# Fitting an antibody to ribosomal protein uL23

A helix phenylalanine, with a second phenylalanine nearby, marks the site on bacterial large ribosomal subunit protein uL23 that this antibody Fv is modelled against.

Target sequence: MRDLFAILRTARITEKATMLREKNQYLFDVDPKATKIDVKKAVEKAFGKKVLKVNLFNVRPKTKWSRMGRPGKTSRIKRAVVQLAPGEKIDIMV

Starting antibody: VH: QVQLVQSGAEVKKPGSSVKVSCKASGGTRTTYADHWVRQAPGQGLEWIGKIIEKFGALVYNQKFKGRATITADKSTSTAYMELSSLRSEDTAVYYCAREDGGDGDGFAYWGQGTLVTVSS VL: QIQLTQSPSSLSASVGDRVTITCSASSSVSDMYWYQQKPGKAPKAWIYYTNKLHSGVPSRFSGSGSGTDYTLTISSLQPEDFATYYCQQEDNYPYTFGGGTKVEIK

The predicted pose of the binder on its target:
């Protein structure tokens, strides 16, 4: 399970993510260095569900400057939309 | 150092349900999975399923599909496993176990176990 | 599902003996995990990632193996080592345990 959480960081639970789950698509924050193959393997191993397709994209978070005048780091957020095979579903409790 | 404390022993009739609780204390805020494992008297260990806390995601052993329900309540740091349609062969000690996703060191922490006896 | 077959199912040994327990998987796995259980107690994590000792596990314990064949070895058996040992895999769902090896006093 260790390598899986190096790749899969956070499951998104936003309203947009909930709508995607109705289409059997799952939204994750992932390691910025993760490839589509890394994400596919991680999801299949973590949840035991067949993945048809992974789309990756980068999201640049807003960076707020410290009131002490130091520049904040801009960190990249990489996200994945994971499409499961028909009949496959990840059970999400919340 | 995490401690897992389970609810007390239960005696149940066939066809009923049981819900076992597992309260965690003393831990860090790392990513983890809470597993449920059972052990029938004099027998080995059988994995029931897990909840991956970060995602709220559930994976079940197919053997228990439709009968086992795993939930968690973050506000009380408590996980639950409910087993429905109980049969005499469900008599076992039920354990919760925590796997630390960051360290990946298997089922590092175990509850004390909950004996569930199913008898007519 | 991956079946894990432990051998022997039980053994009797004396303090100071070298003990080897085997775990054979029905298909290849990446790593093996081991747990120690004493009567009336919950299992304890013992070895992870095939050969890494969990915190507090004495150095007389070691793990090895790859593919389908894995071992747990105790180089010099001590009185506190008499227990049942279980192997476990996390490569495929459902997760499965071996049937256990009971280590008893001769």
């Amino acid at each position: 399970m260790r390598d899986l959480f190096a790749i899969l960081r956070t499951a998104r639970i936003t309203e947009k993510a909930t709508m995607l789950r109705e289409k059997n698509q799952y939204l994750f924050d992932v390691d910025p260095k993760a490839t589509k193959i890394d994400v596919k393997k991680a999801v299949e191993k973590a949840f035991g569900k067949k993945v048809l397709k992974v789309n990756l994209f980068n999201v640049r978070p807003k960076t707020k400057w410290s009131r002490m005048g130091r520049p904040g780091k801009t960190s990249r957020i990489k996200r994945a939309v994971v499409q499961l095979a028909p009949g496959e579903k990840i059970d999400i409790m919340v | 150092q995490v401690q897992l404390v389970q609810s007390g022993a239960e005696v149940k009739k066939p066809g009923s349900s049981v819900k076992v609780s597992c309260k965690a204390s003393g831990g860090t805020r790392t990513t983890y999975a809470d597993h449920w494992v059972r052990q029938a008297p004099g027998q080995g260990l059988e994995w029931i399923g897990k909840i991956i806390e970060k995602f709220g995601a559930l994976v079940y052993n197919q053997k228990f599909k439709g009968r086992a329900t795993i939930t968690a309540d973050k506000s009380t740091s408590t996980a639950y496993m409910e087993l429905s349609s109980l049969r005499s062969e469900d008599t076992a000690v039920y354990y919760c176990a925590r796997e630390d996703g960051g360290d990946g060191d298997g089922f590092a922490y175990w509850g004390q176990g909950t004996l569930v006896t199913v008898s007519s | 599902q991956i079946q894990l077959t432990q051998s022997p199912s039980s053994l009797s040994a004396s303090v100071g003996d070298r003990v080897t327990i085997t775990c054979s998987a029905s298909s290849s796995v990446s790593d093996m995990y081991w747990y120690q259980q004493k009567p009336g107690k919950a299992p304890k994590a013992w070895i992870y990632y095939t050969n890494k000792l969990h915190s507090g596990v004495p150095s007389r314990f070691s793990g090895s193996g790859s593919g389908t064949d894995y071992t747990l070895t105790i180089s010099s058996l001590q009185p506190e080592d008499f227990a049942t040992y279980y192997c476990q895999q996390e490569d495929n769902y459902p997760y499965t345990f071996g049937g256990g090896t009971k280590v008893e006093i001769k």

Every structure and outcome here is computed, and none is measured. Numbering runs sequentially along each chain rather than following an antibody scheme. Each design is built from, and compared with, the best design so far, initially the starting antibody.

## Design 1

What do heavy-chain A33->K + L58->Y + G102->F do?

Prediction: They strongly destabilize the complex. Heavy-chain L58, in CDR-H2, originally rests against target D91 and shares a backbone hydrogen bond with it, while the other two positions have no lasting contact. No reliable bound structure emerges, so the cause is unresolved.

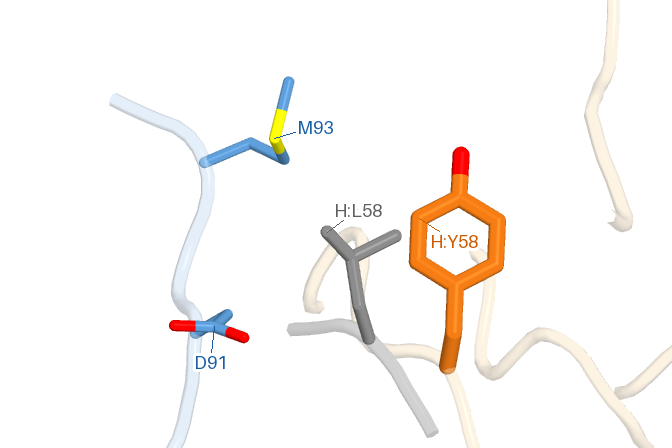
Heavy-chain L58->Y near target D91 and M93, with the old side chain gray, the new one orange and target residues blue. Throughout, dashed lines are the polar contacts of just the one model drawn; only those that persist from model to model count as bonds in the text.

## Design 2

How about heavy-chain F55->W + L58->N + light-chain Y49->Q?

Prediction: The complex is much less stable. Heavy-chain F55 normally nestles among target F5, L8, T10, A11 and F47, and light-chain Y49 meets target R2. Tryptophan may be too large for that pocket, but with three substitutions and no dependable model, this is conjecture.

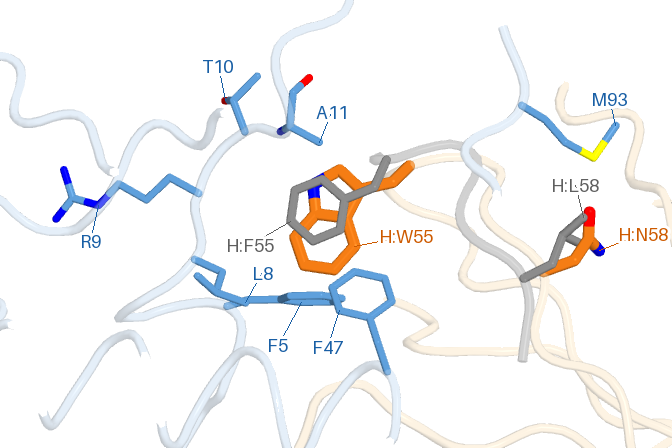
Heavy-chain F55->W + L58->N with target F5, L8, A11, F47 and M93.

## Design 3

What happens with heavy-chain F55->Y alone?

Prediction: Stability is about unchanged. Tyrosine fills the same pocket, trades target T10 for F28 and hydrogen-bonds to the backbone of target L8. Burying a hydroxyl, or losing contacts elsewhere, may offset that bond. Phenylalanine stays.

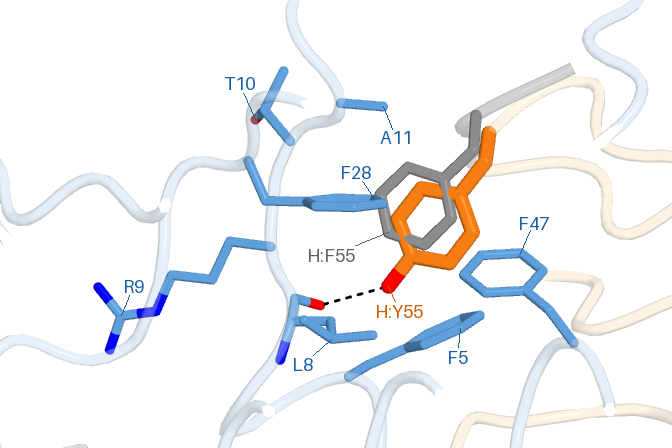
Heavy-chain F55->Y among target F5, L8, A11, F28 and F47.

## Design 4

What does heavy-chain D103->P do in CDR-H3?

Prediction: It makes little difference and is not kept. Aspartate grazes target R2, whereas proline lies against target L4. Losses elsewhere, including heavy-chain V59 against target F47, may cancel this nonpolar gain.

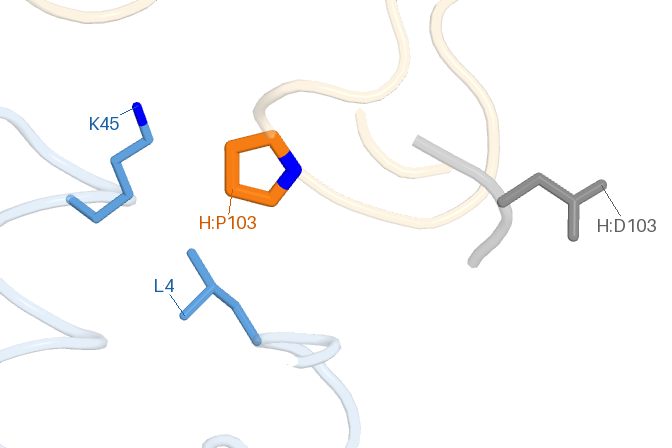
Heavy-chain D103->P with target L4 and K45, the old antibody overlaid on the new pose.

## Design 5

How does the complex respond to heavy-chain F55->D + E99->D + G102->A?

Prediction: It is sharply destabilized, and the antibody cannot be placed with confidence. Of the three original residues, only F55 contacts the target steadily. A charge in its hydrophobic pocket is the likeliest cause, though it is not tested alone.

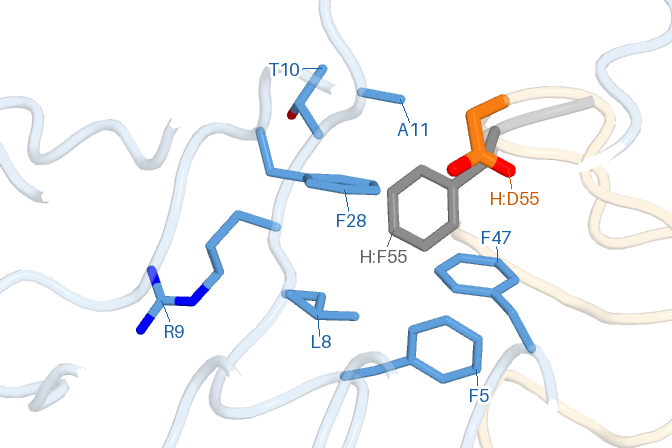
Heavy-chain F55->D, overlaid on the earlier pose, among target F5, L8, A11 and F47.

## Design 6

What follows from light-chain Y93->M in CDR-L3?

Prediction: It stabilizes the complex and becomes the best design so far. Tyrosine hydrogen-bonds to the backbone of target K45 and A46 and touches A46, F47 and G48. Methionine keeps only the last two contacts. Its flexible side chain might fit more easily, but the contacts alone do not explain the gain.

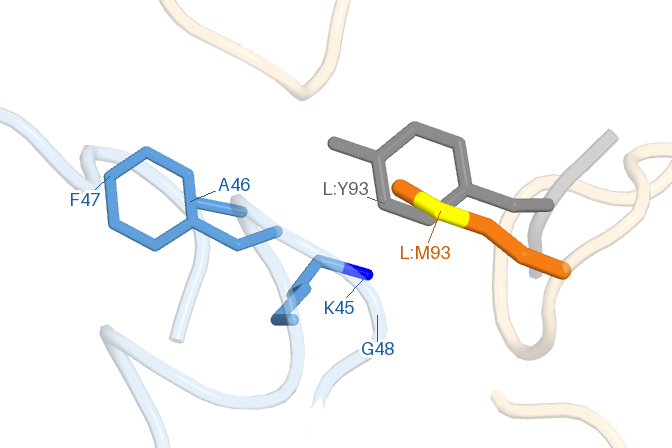
Light-chain Y93->M beside target K45, A46, F47 and G48.

## Design 7

What about heavy-chain K50->R + light-chain D31->Y + M93->L?

Prediction: Together they stabilize the complex, and all three carry forward. Heavy-chain K50 hydrogen-bonds to the backbone of target A46, while arginine reaches both K45 and A46. Its broad, positive tip plausibly suits the carbonyls at this helix end. Light-chain position 31 has no stable contact before or after, and L93 only brushes target G48.

The antibody also shifts, bringing heavy-chain E99 and light-chain Y95 against target M1 while losing a backbone bond to target M93. No single substitution can claim the gain.

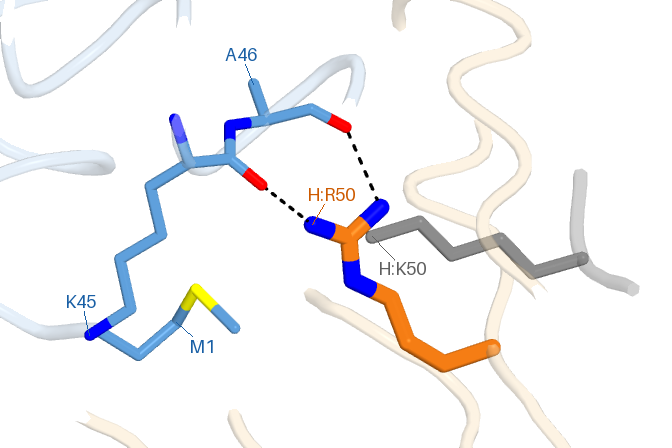
Heavy-chain K50->R with target M1, K45 and A46.

## Design 8

Where do heavy-chain R50->K + D100->M + light-chain L93->Y lead?

Prediction: Stability stays about level, and the set is not adopted. Lysine keeps the backbone bond to target K45 but loses A46, and methionine loses aspartate's faint contact with target F5. Tyrosine adds its own bond to the K45 backbone, so gains and losses may balance as the antibody shifts again.

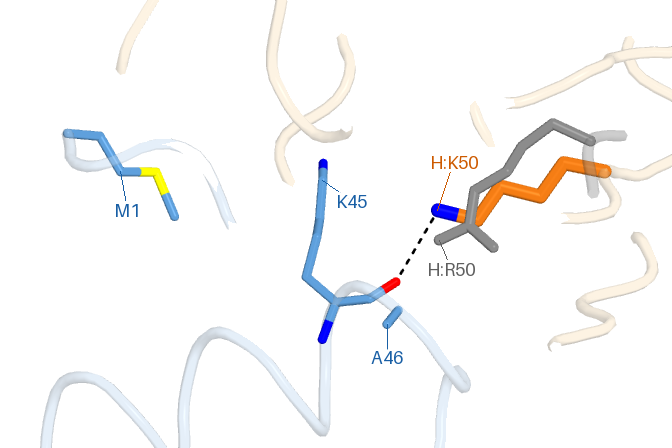
Heavy-chain R50->K with target M1, K45 and A46.

## Design 9

What is the effect of heavy-chain T31->V + A57->L + G101->L?

Prediction: They greatly destabilize the complex, leaving no trustworthy bound model. Beforehand, T31 sits against target F5, A57 sits against target F47, and G101 skims target R2 and F5. Either leucine could crowd a close approach.

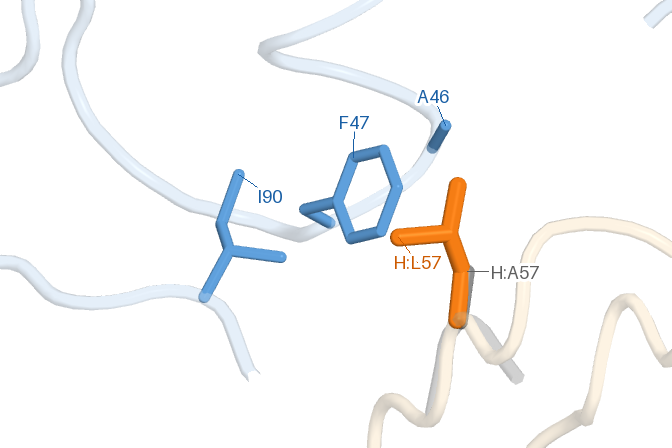
Heavy-chain A57->L, overlaid on the earlier pose, near target A46, F47 and I90.

## Design 10

And heavy-chain T31->V + Y32->H + light-chain Y95->E?

Prediction: The effect is roughly neutral, so design 7 stands. Valine preserves the similarly sized threonine's contact with target F5, and histidine, like tyrosine, hardly reaches that ring. Glutamate loosens the contact with target M1. These positions appear fairly tolerant.

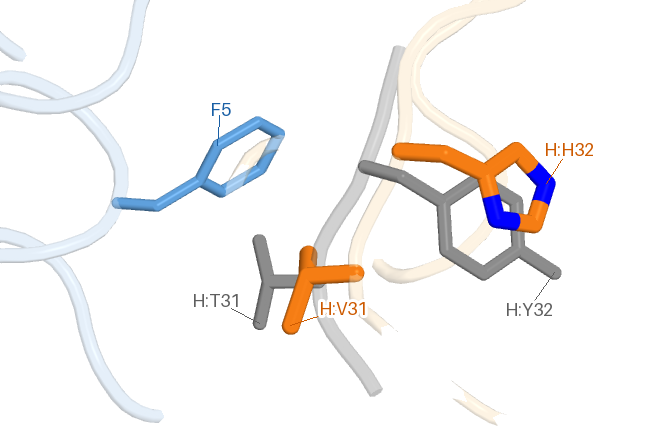
Heavy-chain T31->V + Y32->H beside target F5.

## Design 11

How do heavy-chain Y32->W + A57->G + light-chain Y49->H fare?

Prediction: They destabilize the complex. Tryptophan loses a marginal contact with target F5, glycine removes the methyl group lying on target F47, and histidine scarcely reaches target R2. Any of these losses could contribute, and new light-chain contacts with target K45 apparently do not compensate.

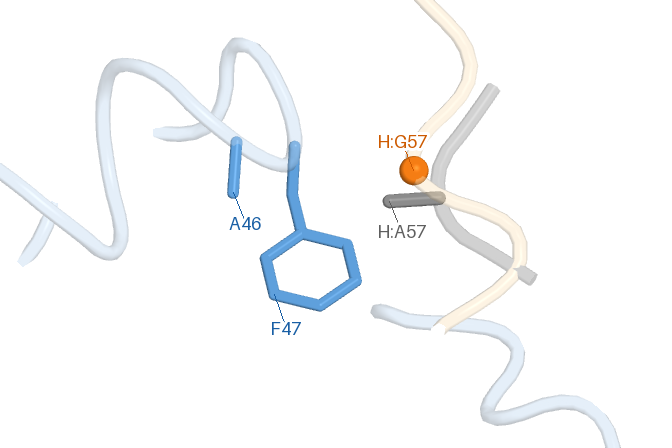
Heavy-chain A57->G beside target A46 and F47.

## Design 12

What comes of heavy-chain A33->F + H35->G + E99->K?

Prediction: Stability falls steeply. Beforehand, E99 lies against target M1, while A33 and H35 graze target F5 and M1, respectively. Afterwards the antibody shifts and none of the three holds a contact. Changed bulk or the charge reversal may disturb the surface that receives M1.

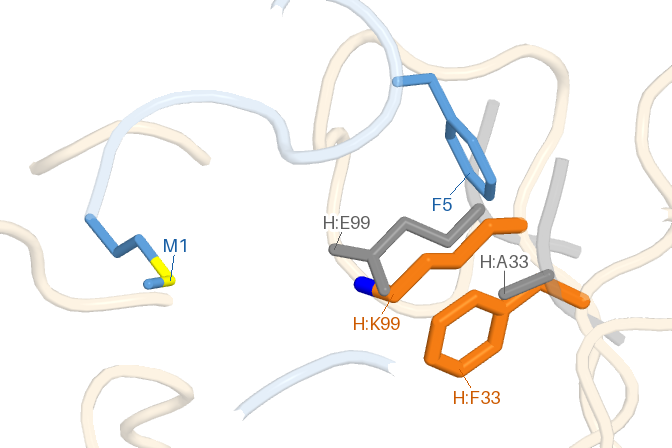
Heavy-chain E99->K + A33->F with target M1 and F5.

## Design 13

What about heavy-chain A57->Q + G101->L + light-chain E90->S?

Prediction: The complex is severely destabilized, with no convincing bound arrangement. The original contacts include heavy-chain A57 on target F47 and a hydrogen bond from the light-chain E90 backbone to target K45. Like design 9, this enlarges heavy-chain positions 57 and 101 together, so crowding at either remains possible.

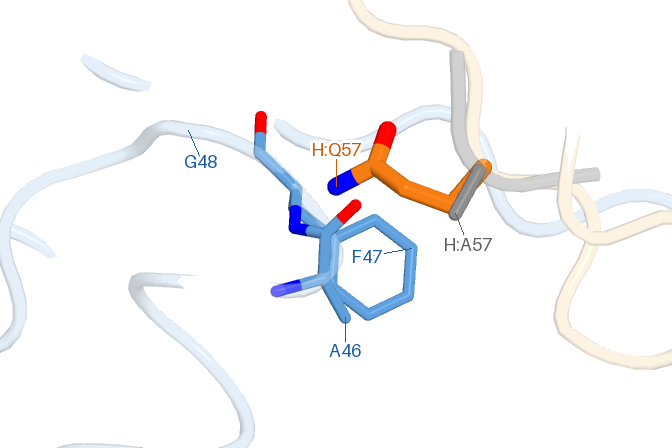
Heavy-chain A57->Q, overlaid on the earlier pose, near target A46, F47 and G48.

## Design 14

What do heavy-chain D100->M + light-chain Y31->D + L93->Y do?

Prediction: They stabilize the complex and are kept. Aspartate forms a salt bridge with target R2, where tyrosine had no steady partner. Light-chain Y93 bonds to the target K45 backbone and lies against K45 and G48, well beyond leucine's light touch. Heavy-chain position 100 still only grazes target F5. The new polar contacts, including light-chain Y95 to target K45, plausibly explain the gain.

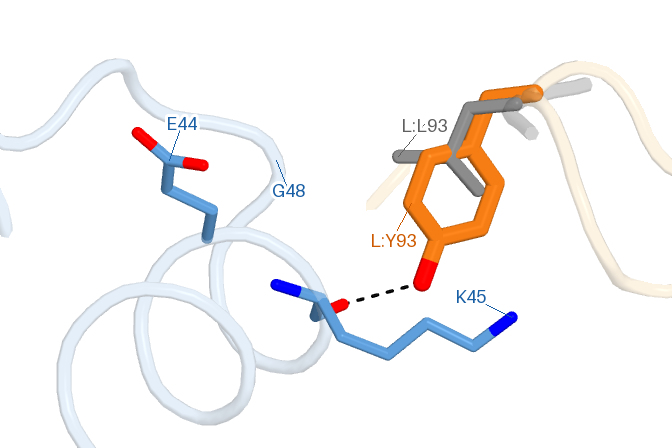
Light-chain L93->Y with target E44, K45 and G48.

## Design 15

How does heavy-chain I52->D affect the complex?

Prediction: It destabilizes it, so isoleucine stays. Isoleucine spans target F5 and A46, while aspartate retains only F5. Placing a charge against this nonpolar surface probably costs more than the new contacts of heavy-chain K54 return.

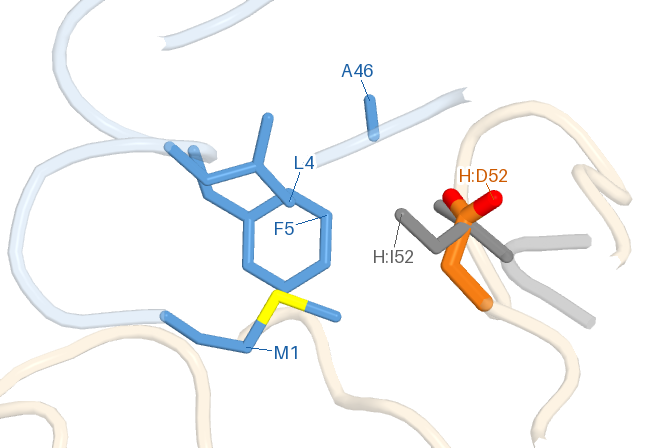
Heavy-chain I52->D among target M1, L4, F5 and A46.

## What the target asks of a binder

Design 14 is the best overall, with a complex predicted to be far more stable than the starting one, although its interface is modelled with only moderate confidence. The light chain is back to its starting sequence, leaving heavy-chain K50->R + D100->M as the net change.

Final antibody: VH: QVQLVQSGAEVKKPGSSVKVSCKASGGTRTTYADHWVRQAPGQGLEWIGRIIEKFGALVYNQKFKGRATITADKSTSTAYMELSSLRSEDTAVYYCAREMGGDGDGFAYWGQGTLVTVSS VL: QIQLTQSPSSLSASVGDRVTITCSASSSVSDMYWYQQKPGKAPKAWIYYTNKLHSGVPSRFSGSGSGTDYTLTISSLQPEDFATYYCQQEDNYPYTFGGGTKVEIK

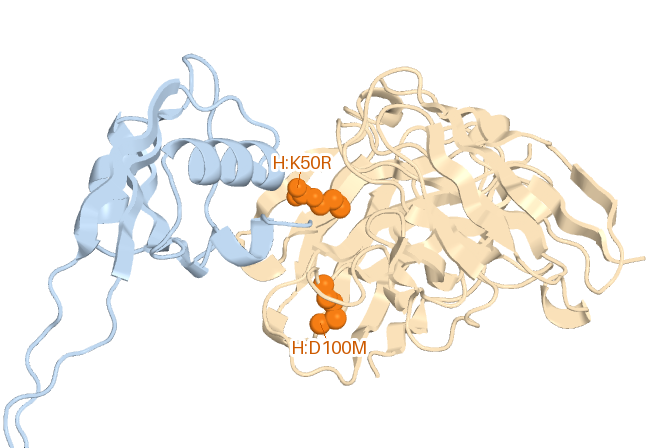
The final complex, with the target pale blue, the antibody pale orange and side chains that differ from the start as orange spheres.

The predictions favor a nonpolar CDR-H2 core: phenylalanine or tyrosine at heavy-chain 55 among target L8, A11 and F47, isoleucine at heavy-chain 52 against target F5 and A46, and probably a small alanine at heavy-chain 57 against F47.

Around that core, they favor heavy-chain R50 bonding to the backbone of target K45 and A46, in combination with light-chain D31 pairing with target R2. Light-chain 93 can meet the same helix end with tyrosine or methionine.

They disfavor aspartate in the core. Less certainly, because these substitutions come in groups, they also argue against added bulk at heavy-chain 33, 57 and 101, and against reversing the charge of heavy-chain E99 beside target M1.